# Nanobody edits against an eL8/eL30/eS12/Gadd45 domain: a round-by-round note

The target is a ribosomal protein eL8/eL30/eS12/Gadd45 domain-containing protein, from a family best known for binding RNA. The sequence used may be one domain of it.

Target sequence: MTEDLRNALEEKKVILGSKRTLKYLKLGNVKKVIISSNAPESVKKDVEHYTKLTGIELETFDGTSKQLGIFCGKPFSISALAVVSK

The site combines helical residues (Thr2, Arg6, Leu9, Lys66, Gln67, Ile70, Phe71, Cys72) with a loop (Gly73, Lys74, Pro75, Phe76, Ser77). It offers a nonpolar surface edged by positive charge at Arg6, Lys66 and Lys74.

The binder is a nanobody, a single antibody domain with three variable loops, CDR1 to CDR3. Numbers run sequentially along each chain, not by an antibody scheme.

Starting binder: QVKLEESGGGSVQTGGSLRLTCAASGRTSSIDWMGWFRQAPGKEREFVSGINTLYGIPGYADSVKGRFTISRDNAKNTVDLQMNSLKPEDTAIYYCAAVLSSDDESSNAFDFYWGQGTQVTVSS

Predicted starting complex, target first:
């Protein structure tokens, strides 16, 4: 998972943030969704709902939203992100 | 205790380039992230670019993507920000920032260590 996310970030195929993730899930251009271990329950529920409806893979990052932000080189918390196909 | 020192600021014309360097000293082994923020007169300090120190994964604000490149020297605790295709709206004081591994994970807010800042001025 860490290497796959790192590669997707390098290829600029990652959409950061829970609102943008849900938007892209509805548009159908998402390969995988990753959520933080402490994502808010409302975010978890929405992401789980739409990934089940669309058949999109959902993974949990082994770390908090702050740790996921740091992993992505960002100085803010990230509760969810989407890896896109193209 | 971590100290951050910026260098490389200055004045250039639109379309020019500058390279900023931030050197960290003190207890640098605990730095998880280093990066840059900027503050223009009358505006709030905003994120520009940062880098994860473990894997070297960079992050960029949308306004600088494709024009700015951040890099880190793994042997030293320095980061460079290469700024190309500069515009007048890039004029600001640029601050180096760091997040340590001791940062409070139970809070959504990051506790940044800050440098003194270096002025970048881009003229028309």
């Amino acid at each position: 998972m860490t290497e796959d996310l790192r590669n997707a970030l390098e290829e600029k195929k990652v959409i950061l943030g829970s609102k943008r993730t849900l938007k892209y899930l509805k548009l159908g251009n998402v390969k995988k969704v990753i959520i933080s271990s402490n994502a808010p329950e409302s975010v978890k529920k929405d992401v789980e709902h739409y990934t089940k409806l669309t058949g999109i893979e959902l993974e949990t990052f082994d770390g908090t939203s702050k740790q996921l932000g740091i992993f992505c080189g960002k100085p803010f918390s990230i509760s969810a992100l989407a890896v896109v196909s193209k | 205790q971590v100290k951050l020192e910026e260098s490389g600021g200055g004045s250039v014309q639109t379309g020019g380039s500058l390279r900023l360097t931030c050197a960290a000293s003190g207890r640098t082994s605990s730095i998880d992230w280093m990066g840059w923020f900027r503050q223009a007169p009358g505006k709030e300090r905003e994120f520009v670019s940062g880098i994860n120190t473990l894997y070297g994964i960079p992050g960029y604000a949308d306004s600088v993507k494709g024009r700015f490149t951040i890099s880190r020297d793994n042997a030293k605790n320095t980061v460079d920000l290469q700024m190309n295709s500069l515009k007048p709206e890039d004029t600001a004081i640029y601050y180096c920032a760091a997040v340590l591994s001791s940062d409070d994970e139970s809070s959504n807010a990051f506790d940044f260590y800050w440098g003194q800042g270096t002025q970048v001025t881009v003229s028309s």

In its modelled complex, the binder's Trp33, Phe110 and Phe112 meet the target's loop, Tyr55 and Ile57 lie against the Arg6 and Phe71 side, and CDR3 runs along Lys66. Every structure here is computed, and every verdict on binding reflects predicted interface quality, with no experiment behind it. Each round edits the parent, the best design so far.

## Round 1: Pro58 to Val, Glu105 to Asp, Phe110 to Ser

Pro58 in CDR2 lightly touches the target's Cys72 and Gly73. In CDR3, Glu105 grazes Thr64, Lys66 and Gln67, while Phe110 packs against Lys66, Ile70, Pro75 and Phe76. With all three edits the binder is far less likely to bind, by the model, and the parent stays. No reliable pose remains from which to read new contacts. Serine is small and polar, so lost nonpolar packing at 110 may contribute, though the edits are not separated.

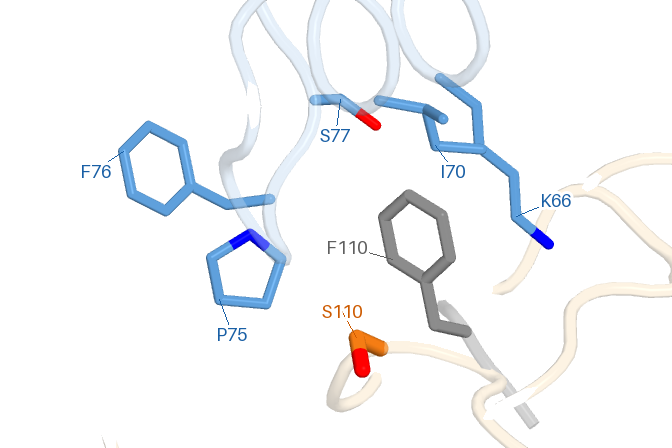
Close-up of Phe110 to Ser, with the old side chain gray, the new one orange and the target's Lys66, Ile70, Pro75, Phe76 and Ser77 blue. Here and below, any dashes link polar atoms that lie close in one sampled model; the description keeps to bonds found in a majority of the models.

## Round 2: Ala109 to His

Ala109, in CDR3, hydrogen-bonds through its backbone to the target's Lys66. By the model, the edited design is more likely to bind, and it becomes the parent. His109 keeps that backbone bond, and neighboring Asn108 gains a hydrogen bond to the target's Ser77. That new bond may help, but the contacts show no direct role for the histidine side chain.

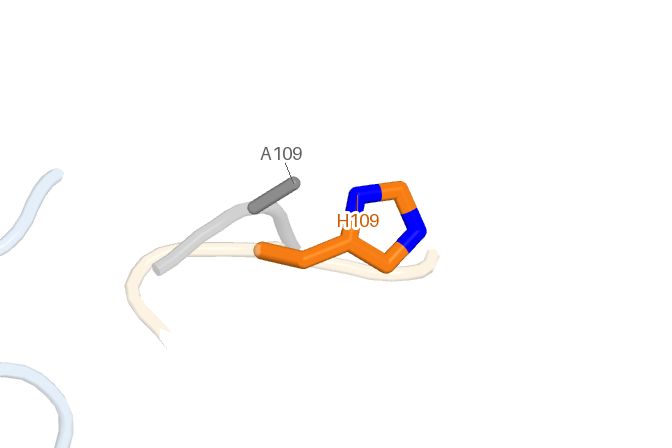
Close-up of Ala109 to His in CDR3.

## Round 3: Tyr55 to Ala, Ile57 to Val, His109 to Asn

Two edits fall in CDR2: Tyr55 packs on the target's Phe71, and Ile57 on Arg6, Phe71 and Cys72. The third replaces His109, whose backbone bonds to Lys66. The model rates this version far less likely to bind, so the parent is kept. The new contacts cannot be read with confidence. Both CDR2 edits shrink nonpolar side chains, which probably thins the packing, but the shares are unknown.

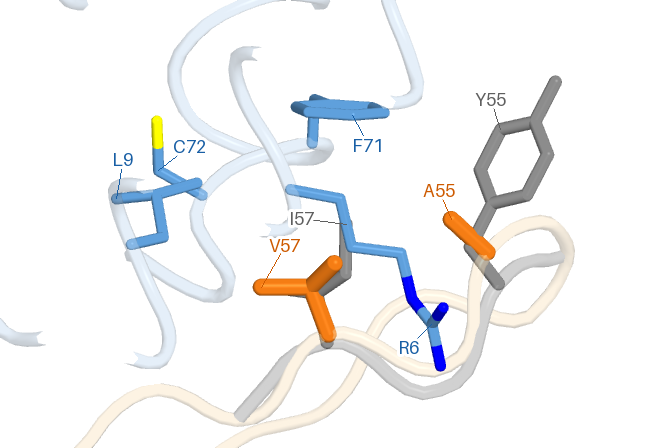
Close-up of Tyr55 to Ala and Ile57 to Val, with the target's Arg6, Leu9, Phe71 and Cys72.

## Round 4: Trp33 to Met

Trp33 in CDR1 packs on the target's Ile70, Gly73 and Pro75, and its side chain hydrogen-bonds to the backbone of Gly73. Changed alone, it leaves a binder far less likely to bind, by the model; the parent stands. Met33 still packs on Gly73 and Pro75, and now on Lys74, but loses Ile70 and the hydrogen bond. Methionine is nonpolar yet has neither tryptophan's broad aromatic surface nor its hydrogen-bonding ability, a likely reason for the drop.

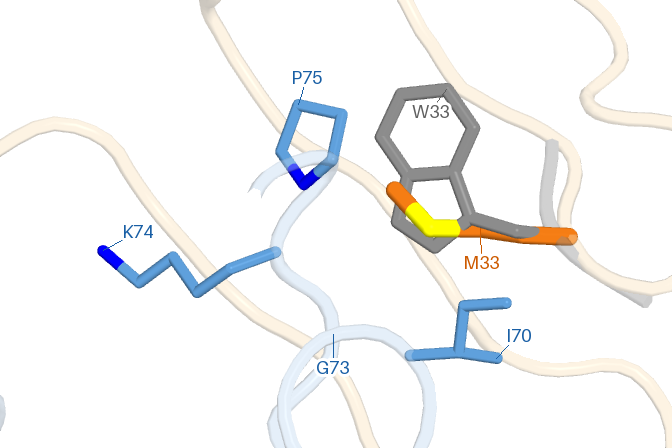
Close-up of Trp33 to Met, with the target's Ile70, Gly73, Lys74 and Pro75.

## Round 5: Gly50 to Asp, Ile51 to Tyr, Phe112 to Val

Gly50 and Ile51, in CDR2, each make slight contact with the target's Gly73. Phe112, in CDR3, packs on Pro75. Far less likely to bind is the model's verdict on the trio, and the parent remains. The pose is too uncertain to assign contacts. Added bulk at 50 and 51 and lost aromatic surface at 112 are all plausible causes.

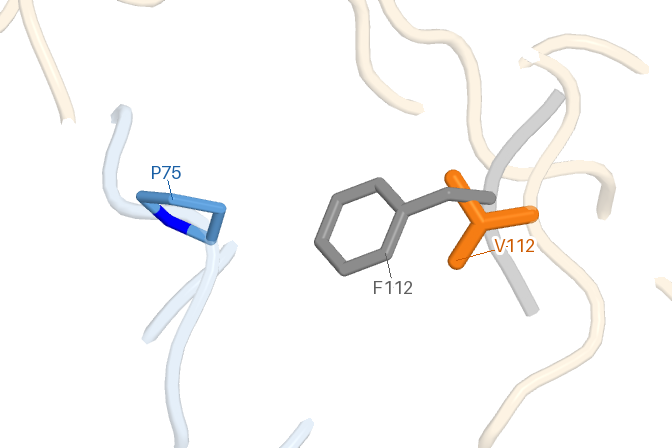
Close-up of Phe112 to Val, laid onto the earlier design's pose, with the target's Pro75.

## Round 6: Glu105 to Asp, Asn108 to Ser, Phe112 to His

All three sit in CDR3. Glu105 hydrogen-bonds through its backbone to the target's Thr64, Asn108 bonds to and packs on Ser77, and Phe112 packs on Pro75. The result is a design far less likely to bind, by the model, and the parent is unchanged. Its interface is not predicted firmly enough to compare. Histidine is more polar than phenylalanine and may suit Pro75 less well, but the other two edits could matter too.

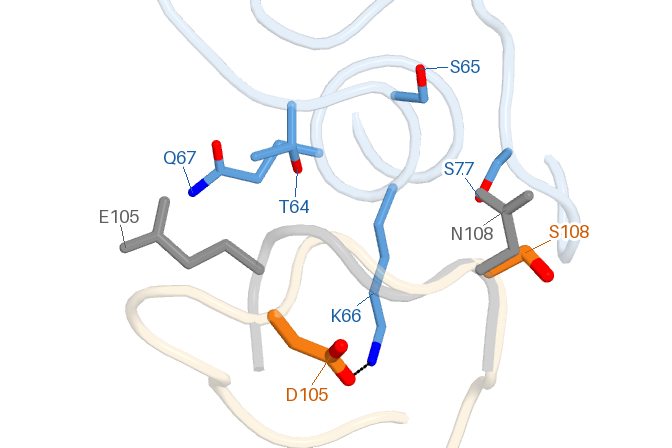
Close-up of Glu105 to Asp and Asn108 to Ser, with the target's Thr64, Ser65, Lys66, Gln67 and Ser77.

## Round 7: Asp32 to Gly, Gly50 to Asp, Ser102 to Asn

Each old residue touches the target only lightly: Asp32 (CDR1) at Ile70, Gly50 (CDR2) at Gly73, and Ser102 (CDR3) at Lys66. Even so, the edited binder is far less likely to bind, by the model, and the parent holds. No dependable contacts replace the old ones. A charged, larger side chain at 50 may crowd the spot beside Gly73, though this round does not isolate it.

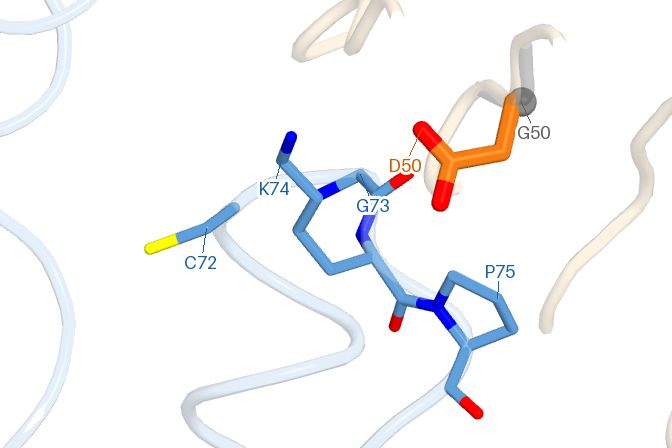
Close-up of Gly50 to Asp, laid onto the earlier design's pose, with the target's Cys72, Gly73, Lys74 and Pro75.

## Round 8: Asp32 to Val, Val99 to Ile, Asp104 to Phe

Asp32 grazes the target's Ile70, Val99 in CDR3 packs on Ile70, and Asp104, also in CDR3, grazes Lys66. Together the edits make the design more likely to bind, by the model, and it is the new parent. Val32 now packs on Ile70, Ile99 on Pro75, and Phe104 on Lys66, Gln67 and Ile70. Asp103 gains a backbone hydrogen bond and a salt bridge to Lys66, and Ser107 a backbone bond there, while Asn108 loses Ser77. Exchanging two charged side chains for nonpolar ones near Ile70 probably helps, but the credit is shared.

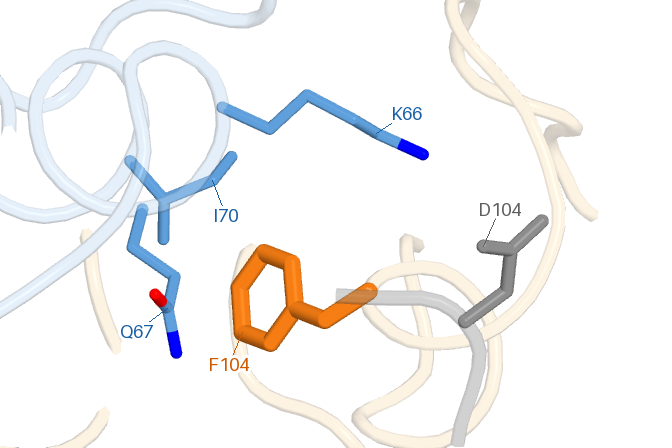
Close-up of Asp104 to Phe, with the old binder laid onto the new pose and the target's Lys66, Gln67 and Ile70.

## Round 9: Ile57 to Ala, Pro58 to Leu, Phe110 to Ala

Ile57 now packs on the target's Arg6, Leu9, Phe71 and Cys72. Pro58 brushes Cys72 and Gly73, and Phe110 packs on Lys66, Ile70, Pro75 and Phe76. The model finds this variant far less likely to bind; the parent stays. What the new side chains touch is unclear. Alanine at 57 and 110 removes much nonpolar surface, the likeliest cost, with leucine's part unresolved.

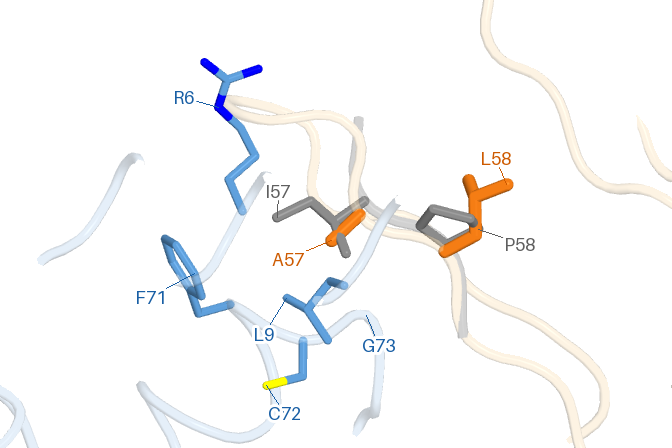
Close-up of Ile57 to Ala and Pro58 to Leu, with the target's Arg6, Leu9, Phe71, Cys72 and Gly73.

## Round 10: Asn52 to Val

Asn52 is a CDR2 residue whose side chain hydrogen-bonds to the backbone of the target's Ile70 and Phe71 and packs on Ile70. This single edit yields a binder far less likely to bind, by the model, leaving the parent in place. The predicted pose is no longer trustworthy. Valine's side chain cannot hydrogen-bond, so those polar links to the target backbone are probably what is missed.

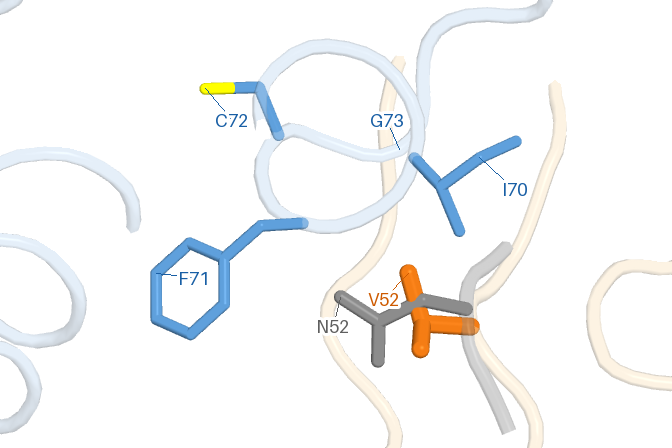
Close-up of Asn52 to Val, with the target's Ile70, Phe71, Cys72 and Gly73.

## Round 11: Gly50 to Arg, Ile57 to Met, Asn108 to Thr

Gly50 lies lightly against the target's Gly73, Ile57 packs on Arg6, Leu9, Phe71 and Cys72, and Asn108 now grazes Lys66. By the model, the triple variant is far less likely to bind, and the parent carries on. Its contacts cannot be assigned. Arginine puts a long, charged side chain where there was none, one possible cause among three edits.

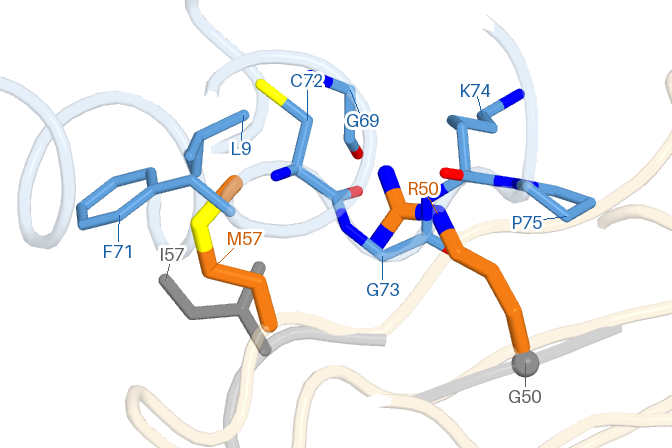
Close-up of Gly50 to Arg and Ile57 to Met, laid onto the earlier design's pose, with the target's Leu9, Gly69, Phe71, Cys72, Gly73, Lys74 and Pro75.

## Round 12: Phe110 to Gln

Phe110 packs on the target's Lys66, Ile70, Pro75 and Phe76, and here it changes alone. The edited design is less likely to bind, by the model, though the drop is not among the largest; the parent remains. Gln110's side chain hydrogen-bonds to the backbone of Pro75, but Trp33 stops packing on Ile70 and Ser107 loses its backbone bond to Lys66. One polar contact probably does not repay the lost aromatic packing.

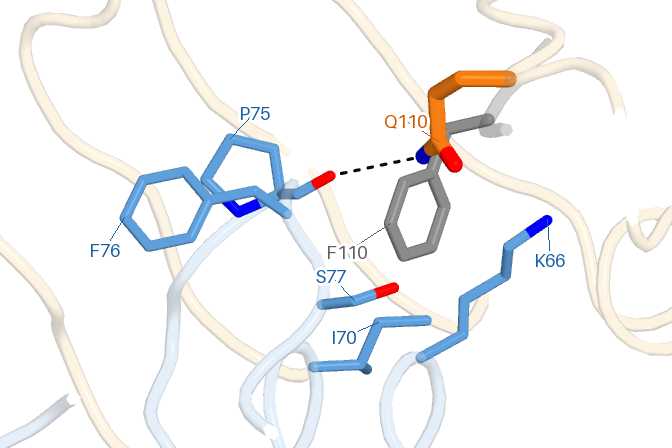
Close-up of Phe110 to Gln, with the target's Lys66, Ile70, Pro75, Phe76 and Ser77.

## Round 13: Trp33 to Phe, Tyr55 to Gln, Gly59 to Glu

Trp33 packs on the target's Ile70, Gly73 and Pro75 and bonds to the backbone of Gly73. Tyr55 packs on Thr2, Arg6 and Phe71, while Gly59, in CDR2, skims Cys72, Gly73 and Lys74. With these replaced, the binder is far less likely to bind, by the model, so the parent is retained. No clear pose emerges. Phenylalanine keeps an aromatic ring but cannot make tryptophan's hydrogen bond, a possible factor alongside the other two edits.

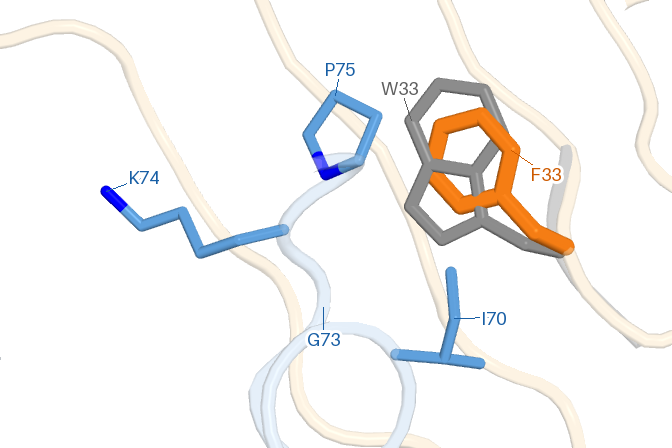
Close-up of Trp33 to Phe, laid onto the earlier design's pose, with the target's Ile70, Gly73, Lys74 and Pro75.

## Round 14: Asp103 to Ser, Asn108 to Lys, Asp111 to Asn

These CDR3 edits begin with Asp103, which has a backbone hydrogen bond and a salt bridge to the target's Lys66. Asn108 touches Lys66 lightly, and Asp111 has no steady target contact. The model considers the new design more likely to bind, and it takes over as the parent. Ser103 keeps the backbone bond without the salt bridge; Lys108 and Ser106 gain backbone bonds to Lys66, and Ser107 loses its own. Asn111 still has no steady contact. Extra backbone bonding may offset the lost charge pair, but the contacts do not fully explain the gain.

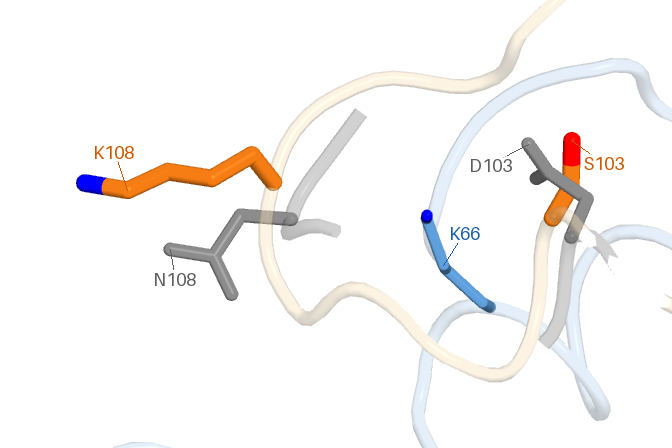
Close-up of Asp103 to Ser and Asn108 to Lys, with the target's Lys66.

## Round 15: Tyr55 to Arg, Gly59 to Tyr, Phe110 to Leu

Tyr55 packs on the target's Thr2, Arg6 and Phe71, Gly59 skims Cys72, Gly73 and Lys74, and Phe110 packs on Lys66, Ile70, Pro75 and Phe76. The combination is far less likely to bind, by the model, and does not displace the parent. Again, no firm contacts can be read. Arg55 would bring positive charge toward the target's own Arg6, a plausible but unisolated problem.

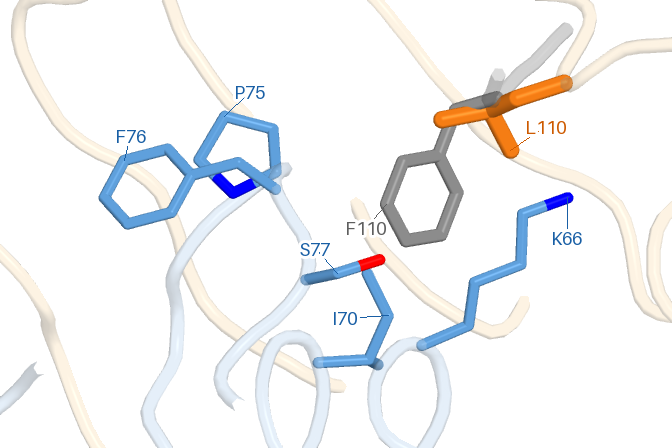
Close-up of Phe110 to Leu, laid onto the earlier design's pose, with the target's Lys66, Ile70, Pro75, Phe76 and Ser77.

## Round 16: Ser107 to Gly

Ser107, in CDR3, only grazes the target's Lys66. Removing its side chain leaves the design about as likely to bind, by the model, and the parent is kept. Gly107 forms a backbone hydrogen bond to Lys66, yet the prediction hardly moves. The serine side chain probably contributes little.

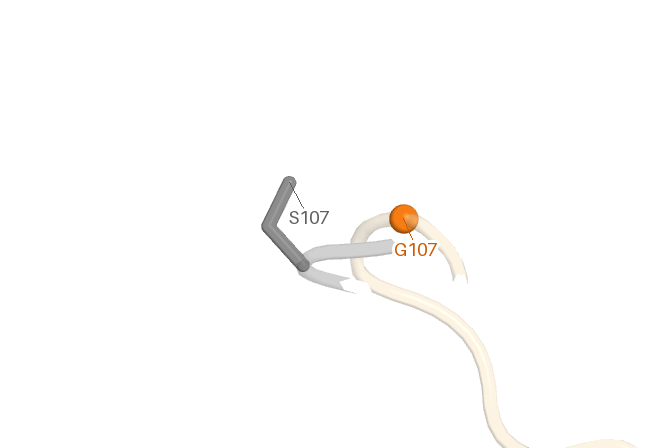
Close-up of Ser107 to Gly in CDR3.

## Round 17: Ile51 to Lys, Tyr55 to Arg, Ile57 to Val

All three are in CDR2. Ile51 lightly touches the target's Gly73, Tyr55 packs on Thr2, Arg6 and Phe71, and Ile57 packs on Arg6, Leu9, Phe71 and Cys72. The model calls the result far less likely to bind, and the parent stays. Here the contacts are visible: Lys51 still grazes Gly73, Arg55 only brushes Arg6 and Phe71, and Val57 packs on Arg6, Leu9 and Glu10, with a backbone-to-backbone bond to Phe71. Val32 also stops packing on Ile70. Lost aromatic packing and like charges near Arg6 may explain part of the fall.

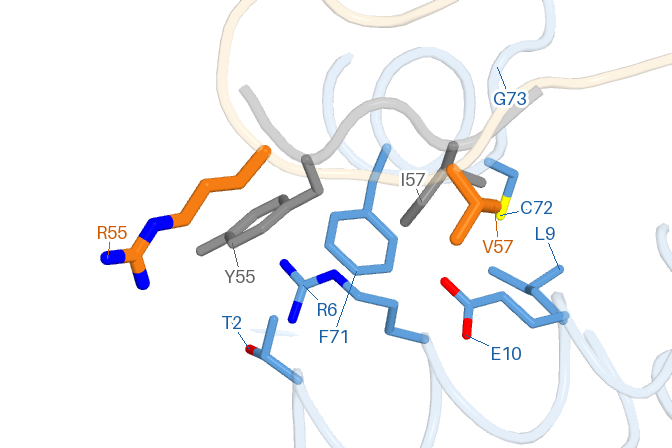
Close-up of Tyr55 to Arg and Ile57 to Val, with the target's Thr2, Arg6, Leu9, Glu10, Phe71, Cys72 and Gly73.

## Round 18: His109 to Arg

His109 hydrogen-bonds through its backbone to the target's Lys66. After the edit, the binder is neither clearly more nor less likely to bind, by the model, so the parent holds its place. Arg109 merely grazes Lys66. Since the backbone bond disappears without a clear penalty, it is probably not critical in this setting.

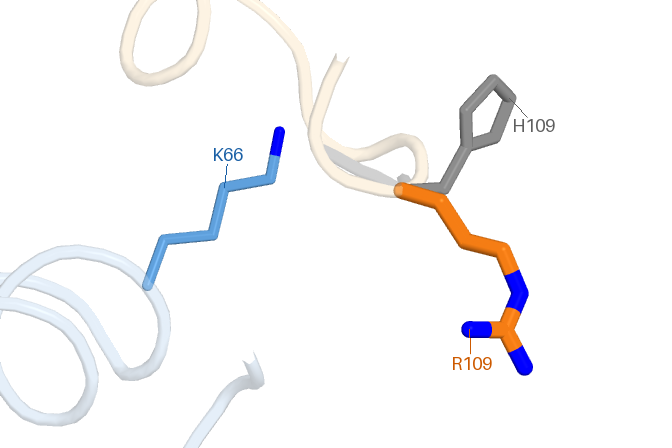
Close-up of His109 to Arg, with the target's Lys66.

## Round 19: Asn52 to Tyr, Ile57 to Val, Phe110 to Leu

Asn52 bonds through its side chain to the backbone of the target's Ile70 and Phe71 and packs on Ile70. Ile57 packs on Arg6, Leu9, Phe71 and Cys72, and Phe110 on Lys66, Ile70, Pro75 and Phe76. So altered, the design is far less likely to bind, by the model, and the parent is not replaced. The new contacts stay unresolved. Tyrosine is much larger than asparagine and may not fit the same place, while the other edits trim nonpolar surface.

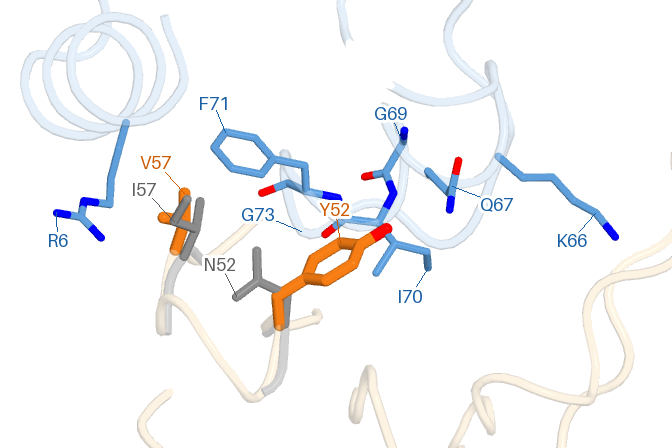
Close-up of Asn52 to Tyr and Ile57 to Val, laid onto the earlier design's pose, with the target's Arg6, Lys66, Gln67, Gly69, Ile70, Phe71 and Gly73.

## The best design

The best design is the parent from round 14, combining the edits of rounds 2, 8 and 14. It is far more likely to bind than the starting binder, by the model.

Final binder: QVKLEESGGGSVQTGGSLRLTCAASGRTSSIVWMGWFRQAPGKEREFVSGINTLYGIPGYADSVKGRFTISRDNAKNTVDLQMNSLKPEDTAIYYCAAILSSSFESSKHFNFYWGQGTQVTVSS

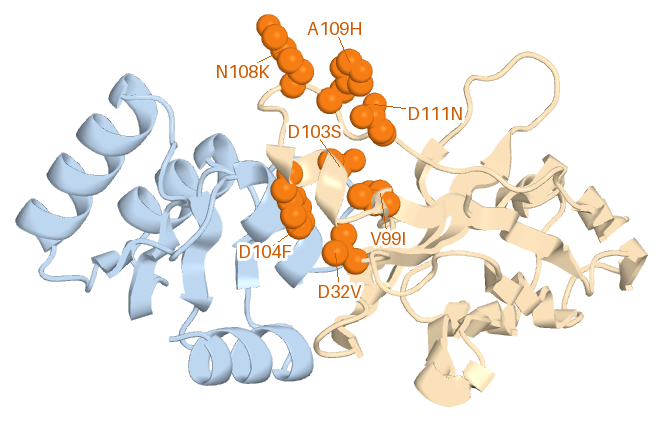
The whole final complex, with the target pale blue, the binder pale orange and the side chains that differ from the start shown as orange spheres.

## What this target wants from a binder

The predictions favor an aromatic, largely nonpolar surface against the target's Ile70, Phe71, Pro75 and Phe76, with a few well-placed hydrogen bonds. The clearest evidence comes from single edits. Position 33 favors tryptophan, which packs and hydrogen-bonds at once; methionine fails alone, and phenylalanine fails in company. Position 52 favors asparagine, whose side chain reaches the target's backbone; valine loses that alone. Position 110 favors phenylalanine: glutamine is worse alone, and serine, alanine and leucine appear only in failing combinations.

Other lessons are less certain because edits came together. Tyr55 and Ile57 appear to serve the Arg6 and Phe71 side, and no replacement tried there succeeds; an arginine at 55 looks especially doubtful beside Arg6. Phe112 seems to suit Pro75. Gly50 and Gly59 are best left small, since every larger side chain tried belongs to a failing set.

Near Ile70 and Pro75, the joint change to Val32, Ile99 and Phe104 favors nonpolar side chains over the earlier aspartates at 32 and 104. Along Lys66, backbone hydrogen bonds recur, but no single one looks decisive: positions 107 and 109 tolerate change, and the salt bridge from Asp103 can go when Lys108 and Asn111 arrive with Ser103. The predictions therefore favor keeping the aromatic and asparagine anchors, avoiding bulk at the glycines, and exploring the edge of CDR3 near Lys66 more freely.